# Fitting a nanobody to uroporphyrinogen decarboxylase

This site on uroporphyrinogen decarboxylase from Methanosarcinales posed a mixed chemical problem: nonpolar side chains lay among charged ones, so a binder had to cover the former without stranding the latter away from water.

Target sequence: MKEHRKEYRKHVGNSFEREIPLIAGMEGPLTLFTHLVEVKNCLIWGIKKPDYFNVFMDICTEICIEYANSLFDHGVDALCIPDGGLTGSRMMPSSTLENSIKPFYKRLCKKVKGPKILHICGDIESSLKTLSECGFDAISIEEKVSIRAAKDAIGDRARLIGNVSPSKTLLFGTPDAVKAEAKKCLLGGVDILAPGCGIAPWTPLANIKALLDARNEWYDEKN

Starting nanobody: QVQLVESGGGLVQAGGSLRLSCTASGYPVSRLLMAWYRQAPGKERELVAAIRYTGLTDYADSVKGRFTISRDNTKNTVSLQMDSLKPEDTAVYYCNAKLFVIDEFPLERFWGQGTQVTVSS

Modelled complex:
Amino acid sequence: MKEHRKEYRKHVGNSFEREIPLIAGMEGPLTLFTHLVEVKNCLIWGIKKPDYFNVFMDICTEICIEYANSLFDHGVDALCIPDGGLTGSRMMPSSTLENSIKPFYKRLCKKVKGPKILHICGDIESSLKTLSECGFDAISIEEKVSIRAAKDAIGDRARLIGNVSPSKTLLFGTPDAVKAEAKKCLLGGVDILAPGCGIAPWTPLANIKALLDARNEWYDEKN
Amino acid sequence: QVQLVESGGGLVQAGGSLRLSCTASGYPVSRLLMAWYRQAPGKERELVAAIRYTGLTDYADSVKGRFTISRDNTKNTVSLQMDSLKPEDTAVYYCNAKLFVIDEFPLERFWGQGTQVTVSS
């Protein structure tokens, strides 16, 4: 058993010797829930059948905890957990967030033993304070949420990552537009400048360079 | 920052046992990748044992079955129990922590001062 882990570590690199962090992605428990019972049932149960909702959230959360810890056992430095199911949280009562999501996220954060980033889809500004109380090390947001508003909601409870628009700005904008939006994120207090979501394959390299240049210019000025 | 203080080194006869301890301050050991390294005279520093966030342990082949790394989150310590010691285990033993922080400089390493282990024949 230990010999199989030694061979696996050989292929993915030794986390104790790596100088560049390895961040792995995995689905969150609410998204896993939607894959097991379809989105419609997840939303209906969140409103009308919270006992059913909580049974499935419990199962999905335990699966996610086991998988996440297995990834850390295989040498990743941190996890990014996009939970796309949170996009539907605007269609659920606010009590669902407090009673049927937050407790399971708190369990996940307590039982998953390494650094973890929650990636949140959509316009979820009203949920950020509650989510920041769950124990995630960082929260990554899309461009629909202002960085200043997110930072105010999250405070020092988690780091904030984001959120230059991957389509409007990175794909279809100019280098100057990229730098301007990046500077807004930095002035708003973002802890790590990043795209709000995955970069499209045809994104101009000049725009990617502009994002990096804006970040480097900011930290050179602060020094 | 994270500060690491080793203790427990000393002189021991071959076949004997020794327990090293590393006390961390400034950060919980449960959120660090903790390891013991050693450096013999004229040799490069080498990884001896490690304990991951989950409690999973890894060992160098030369110490497997003889050394046991453990973590006490309450005392914020990491220990190395060294049994069946051999003269080739003679080295300065260093506690090491790798910290991942989500910010501009995400990886930091911290080293203790080292503790001498000498195994006589």

Numbering ran sequentially along each chain, without an antibody scheme. All structures were predicted, and outcomes were computed from their interfaces rather than measured.

## Trial 1: p.Tyr53Gln

Tyr53 in the binder's CDR2 lay against the target's Phe72, Lys113, Gly114 and Pro115. With glutamine there, predicted binding was greatly reduced. Of those partners only Lys113 remained, suggesting that the broad ring mattered.

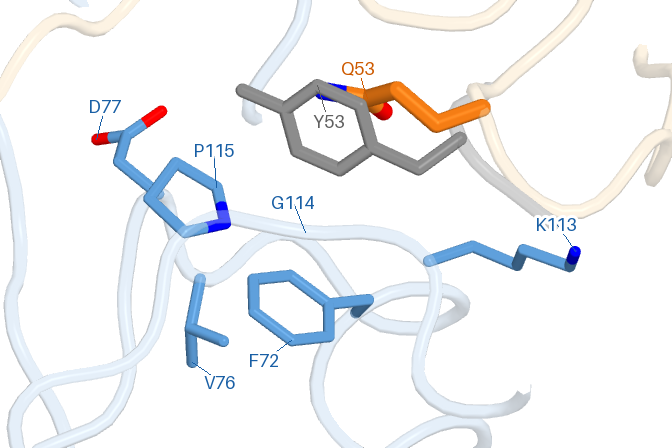
The p.Tyr53Gln replacement near target Phe72, Lys113 and Pro115, with the old side chain gray, the new orange and target residues blue. Only one of the repeated predictions is pictured each time, with dashes for its possible hydrogen bonds; only those that persist from model to model count as bonds in the text.

## Trial 2: p.Tyr53His

Histidine replaced the same tyrosine over the target's Phe72 patch. The variant was far inferior by the score. It could not be placed reliably, so no contacts explained the loss.

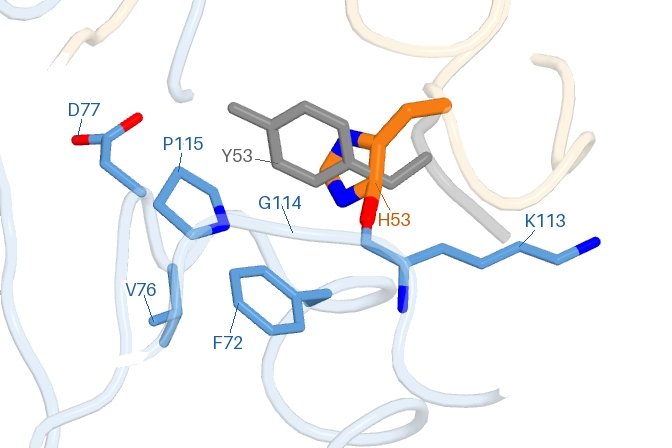
The p.Tyr53His replacement near target Phe72, Lys113 and Pro115.

## Trial 3: p.Leu33Val and p.Leu107Asn

Leu33 in CDR1, touching target Phe16, became valine, and Leu107 in CDR3, along target Glu19, Ile20 and Pro21, became asparagine. Predicted binding improved, and both entered the running best. Val33 still met Phe16, while Asn107 touched Pro21 and formed a main-chain hydrogen bond with Glu19. This trial alone could credit neither replacement.

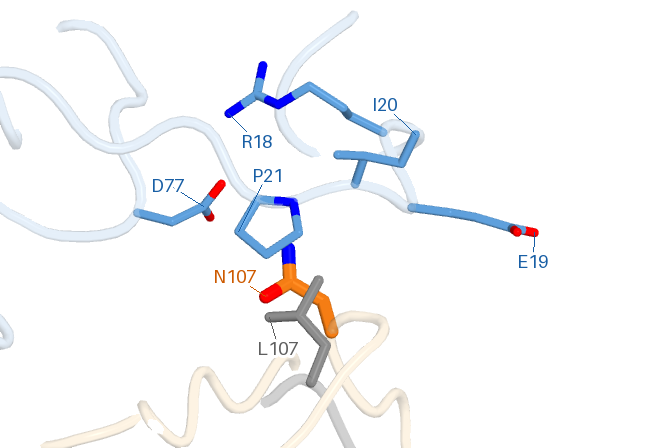
The p.Leu107Asn replacement beside target Glu19, Ile20 and Pro21.

## Trial 4: p.Arg31Gln

Arg31 in CDR1 formed a salt bridge with target Asp137, close to the target's positive Lys116. The glutamine variant was predicted to bind more weakly. Gln31 found no lasting partner, so the bridge probably outweighed any repulsion.

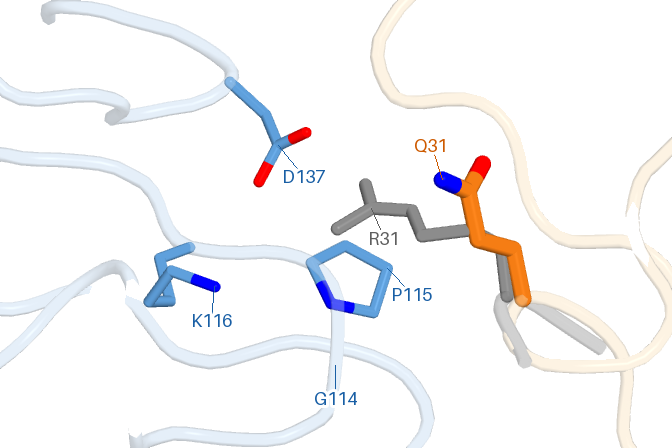
The p.Arg31Gln replacement near target Lys116 and Asp137.

## Trial 5: p.Phe100Trp and p.Asp103Leu

In CDR3, tryptophan replaced Phe100, which sat among target Pro21, Ile23, Asp77, Ala78 and Pro115, and leucine replaced Asp103, which paired with target Arg159. Predicted binding fell sharply. Trp100 kept most ring contacts, but Leu103 lost the salt bridge and only grazed target Ile192. Either crowding or the missing charge could have been responsible.

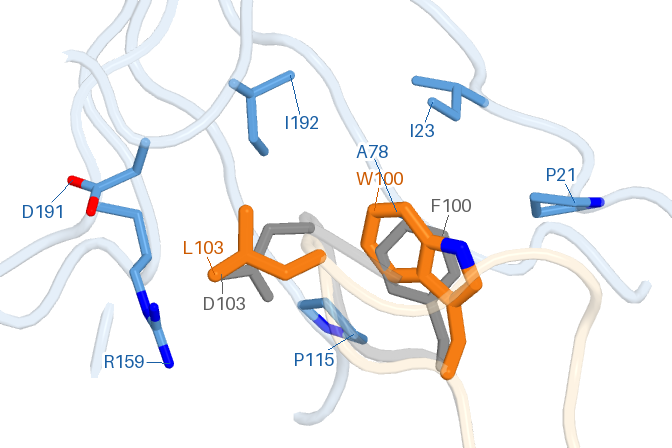
The p.Phe100Trp and p.Asp103Leu replacements with target Pro21, Ile23, Arg159 and Ile192.

## Trial 6: p.Asn107Phe

Binder Asn107, beside target Glu19 and Pro21, became phenylalanine. Predicted binding was essentially unchanged, and asparagine stayed. The ring touched both residues and target Asp77, perhaps offsetting the lost main-chain hydrogen bond.

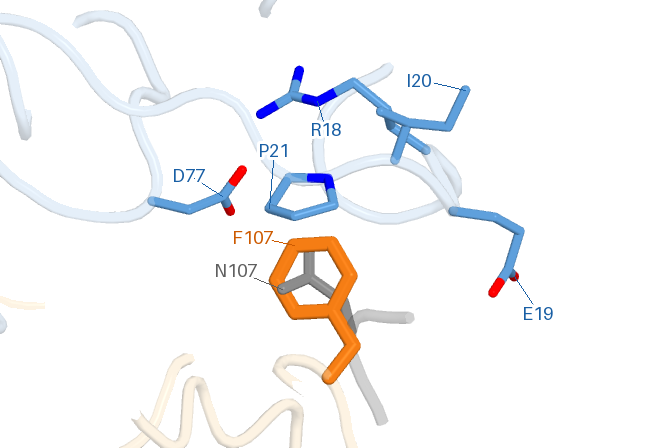
The p.Asn107Phe replacement beside target Glu19, Pro21 and Asp77.

## Trial 7: p.Arg31Met

Methionine replaced binder Arg31, the partner of target Asp137. This was predicted to diminish binding. Like glutamine, it made no stable contact, suggesting that length without charge was insufficient.

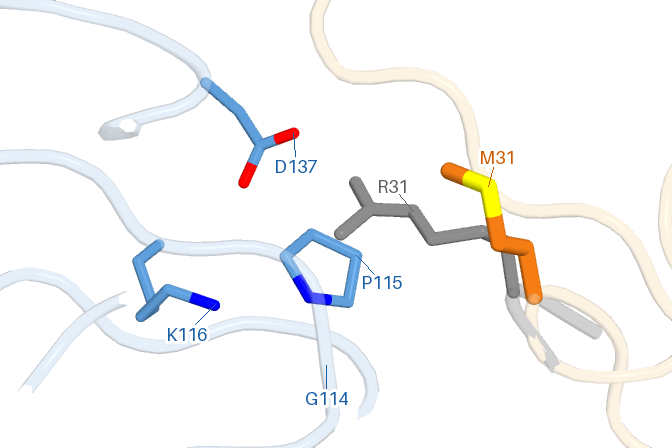
The p.Arg31Met replacement near target Lys116 and Asp137.

## Trial 8: p.Arg52Trp and p.Asp103Trp

Arg52 in CDR2 touched target Phe16 and hydrogen-bonded to target Ser15 and Asp73, while binder Asp103 bridged to target Arg159. With tryptophan at both positions, the design was predicted to bind far more weakly. The nanobody shifted: Trp52 moved to target Phe72, Lys113 and Gly114, and Trp103 met Arg159 without a charge pair. Binder Arg31 also lost its salt bridge. The added bulk may not have fitted the original pose.

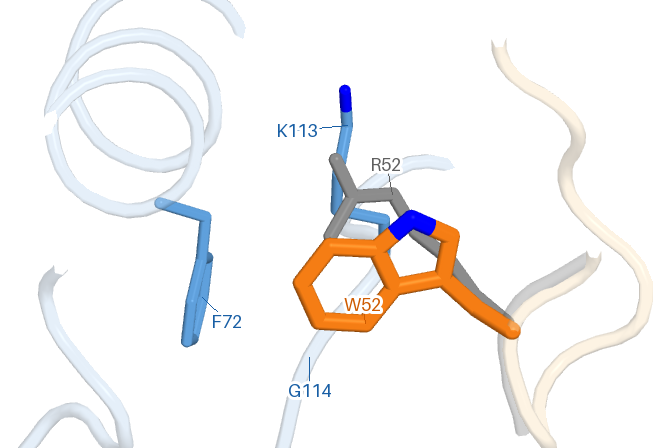
The p.Arg52Trp replacement near target Phe72, Lys113 and Gly114, with the old binder overlaid on the new pose.

## Trial 9: p.Ile102Lys

Ile102 in CDR3 nestled against target Ile117, Asp137, Ala138 and Ile192. Lysine there was far inferior by the score. It merely brushed target Arg159, probably because a positive charge suited neither that neighbour nor the largely nonpolar patch.

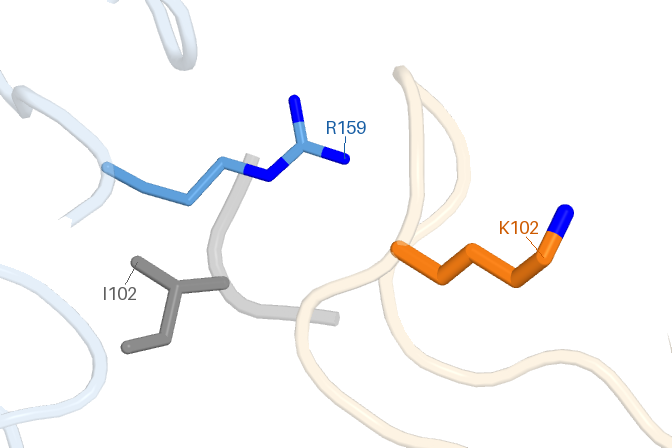
The p.Ile102Lys replacement near target Arg159, with the old binder overlaid on the new pose.

## Trial 10: p.Lys98Arg

Lys98 in CDR3 bonded to the target's Asp77 side chain and Ser15 backbone, near its Arg18. Arginine in its place greatly reduced predicted binding. It kept both bonds and added one to the Arg18 backbone, so its own contacts did not explain the result. Elsewhere, binder Tyr37 and Asn107 lost contacts, possibly through small rearrangements.

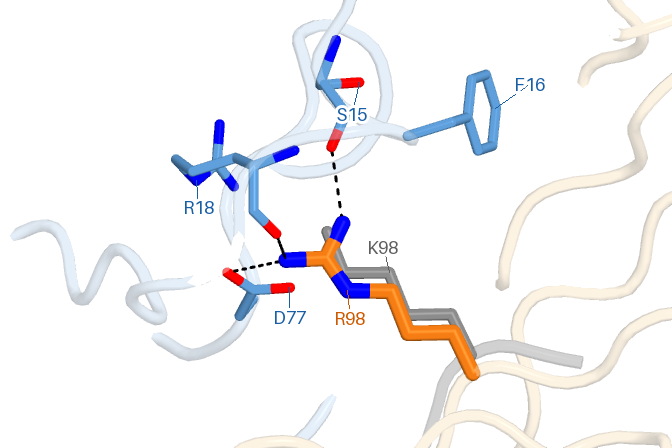
The p.Lys98Arg replacement among target Ser15, Arg18 and Asp77.

## Trial 11: p.Asn107Leu

Binder Asn107, bonded to the backbone of target Glu19, reverted to leucine. The design was predicted to bind more tightly and became the running best. Leu107 rested against target Glu19 and Pro21, and binder Glu104 gained a salt bridge with target Arg215, which may have helped. Only p.Leu33Val now differed from the start, pointing to valine as the source of the earlier gain.

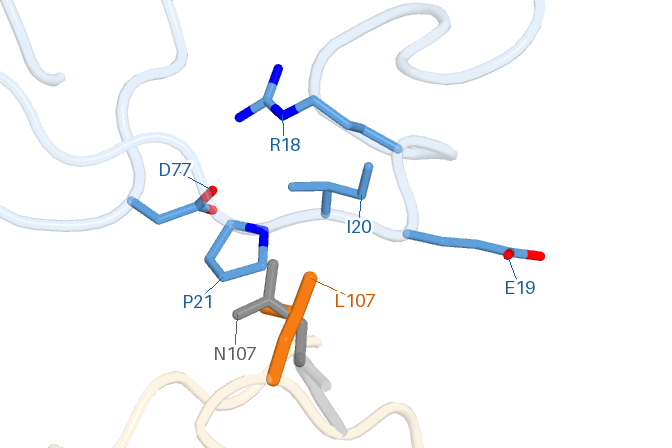
The p.Asn107Leu replacement beside target Glu19 and Pro21.

## Trial 12: p.Pro106Glu

Pro106 in CDR3, which only skimmed target Pro21, became glutamate. This was predicted to boost binding and was carried forward. Glu106 was just as peripheral, but binder Phe105 now reached target Ile23, Ile117 and Ile161, although a few other CDR3 contacts lapsed. Removing proline's backbone constraint may have let the neighbouring ring settle there.

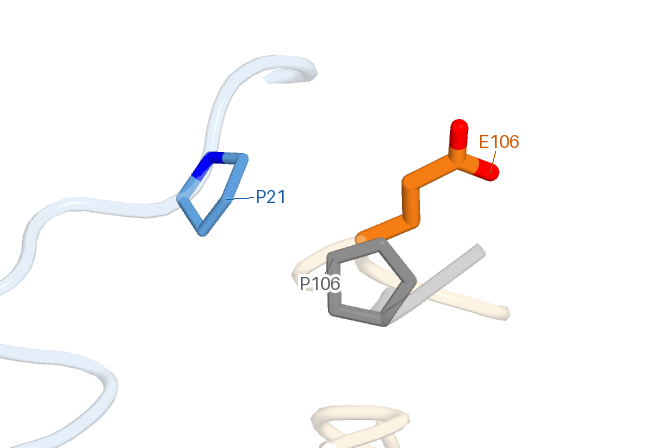
The p.Pro106Glu replacement near target Pro21.

## Trial 13: p.Thr54Tyr and p.Tyr59Arg

In CDR2, tyrosine replaced Thr54, which touched target Asn69 and hydrogen-bonded to target Asp73, and arginine replaced Tyr59, which had no regular partner. Predicted binding dropped steeply. Tyr54 still touched Asn69 but held Asp73 only through a backbone hydrogen bond, and Arg59 remained unengaged. Losing threonine's close fit was a plausible, unisolated cause.

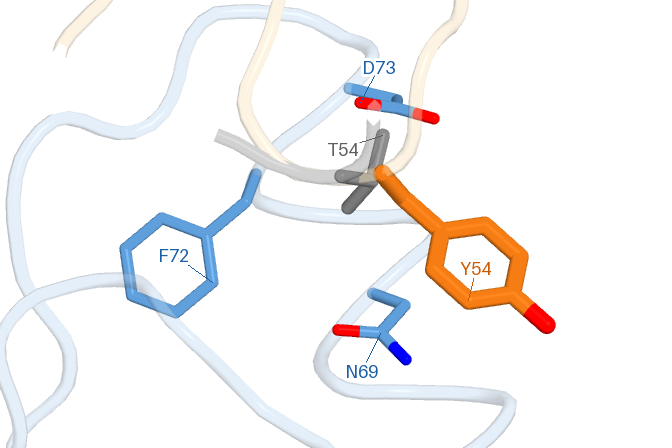
The p.Thr54Tyr replacement near target Asn69, Phe72 and Asp73.

## Trial 14: p.Asp58Glu and p.Asp103Glu

Glutamate replaced both Asp58 in CDR2, against target Val12 and Phe16, and binder Asp103, paired with target Arg159. The score was about level, and neither was kept. Glu58 retained only Phe16, and Glu103 touched Arg159 without a salt bridge, suggesting that this bridge was dispensable.

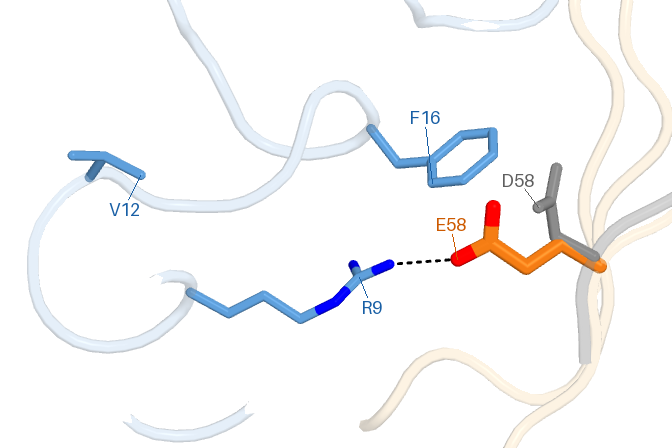
The p.Asp58Glu replacement near target Arg9, Val12 and Phe16.

## Trial 15: p.Thr54Ile and p.Arg109Gln

Binder Thr54, bonded to target Asp73, became isoleucine, and Arg109 in CDR3, bonded to the backbone of target Phe16 and Arg18, became glutamine. The pair was predicted to diminish binding greatly. Ile54 kept its neighbours but not the hydrogen bond, and Gln109 disengaged. Either polar loss could have mattered.

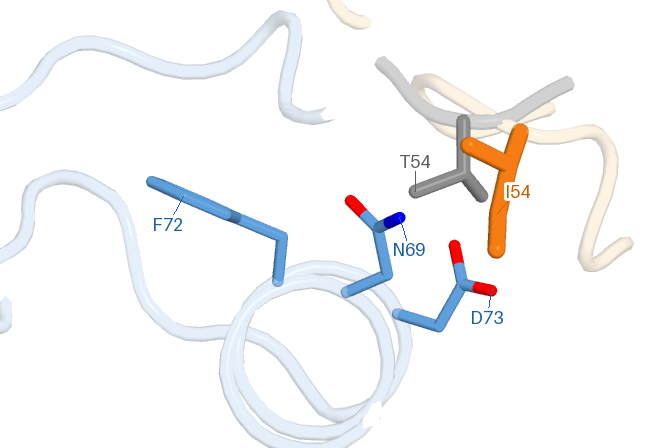
The p.Thr54Ile replacement near target Asn69 and Asp73.

## Trial 16: p.Tyr53Trp and p.Leu107Val

Tryptophan replaced binder Tyr53 on the target's Phe72 patch, and valine replaced binder Leu107 beside target Pro21 and Asp77. The result was far inferior by the score. Both positions kept their partners, and Val107 added target Glu19, but the nanobody shifted and its Val33, Leu47 and Ala50 left target Phe16. That separation may have caused the loss.

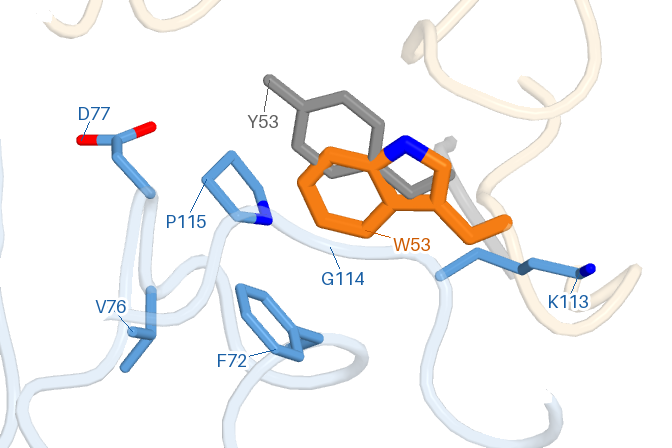
The p.Tyr53Trp replacement near target Phe72, Lys113 and Pro115.

## What this target wanted from a binder

The best design carried p.Leu33Val and p.Pro106Glu. It was far superior to the start by the score, with a confidently predicted interface.

Final sequence: QVQLVESGGGLVQAGGSLRLSCTASGYPVSRLVMAWYRQAPGKERELVAAIRYTGLTDYADSVKGRFTISRDNTKNTVSLQMDSLKPEDTAVYYCNAKLFVIDEFELERFWGQGTQVTVSS

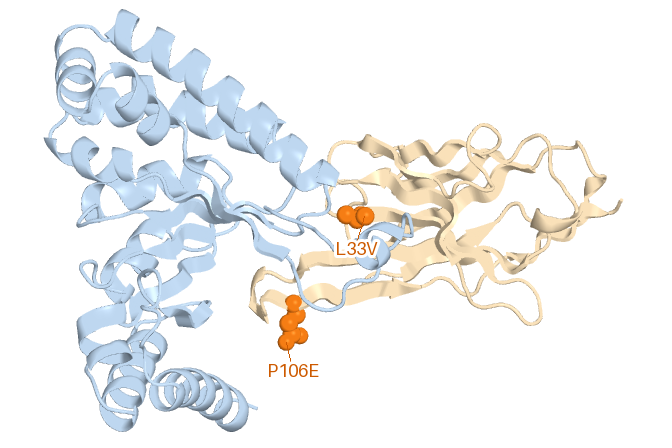
The final complex, with the target pale blue, the binder pale orange and side chains differing from the start as orange spheres.

The predictions favored close cover of the target's nonpolar patches. Binder Val33, Leu47 and Ala50 surrounded target Phe16, and binder Tyr53 spanned target Phe72 and Pro115. In CDR3, Phe100 and Leu107 met target Pro21, Ile102 met target Ala138, and Phe105 covered the target's isoleucine cluster once glutamate replaced the adjacent proline.

Around those patches, they favored specific polar partners on the binder: Arg31 for target Asp137 and Lys98 for target Asp77. Binder Arg52 and Thr54 at target Asp73, and binder Arg109 along the target backbone, also appeared useful, though they were changed only in paired replacements. The predictions argued against neutralizing position 31, shrinking the side chain at 53, putting lysine at 102 or arginine at 98, and combinations that added bulk to CDR2.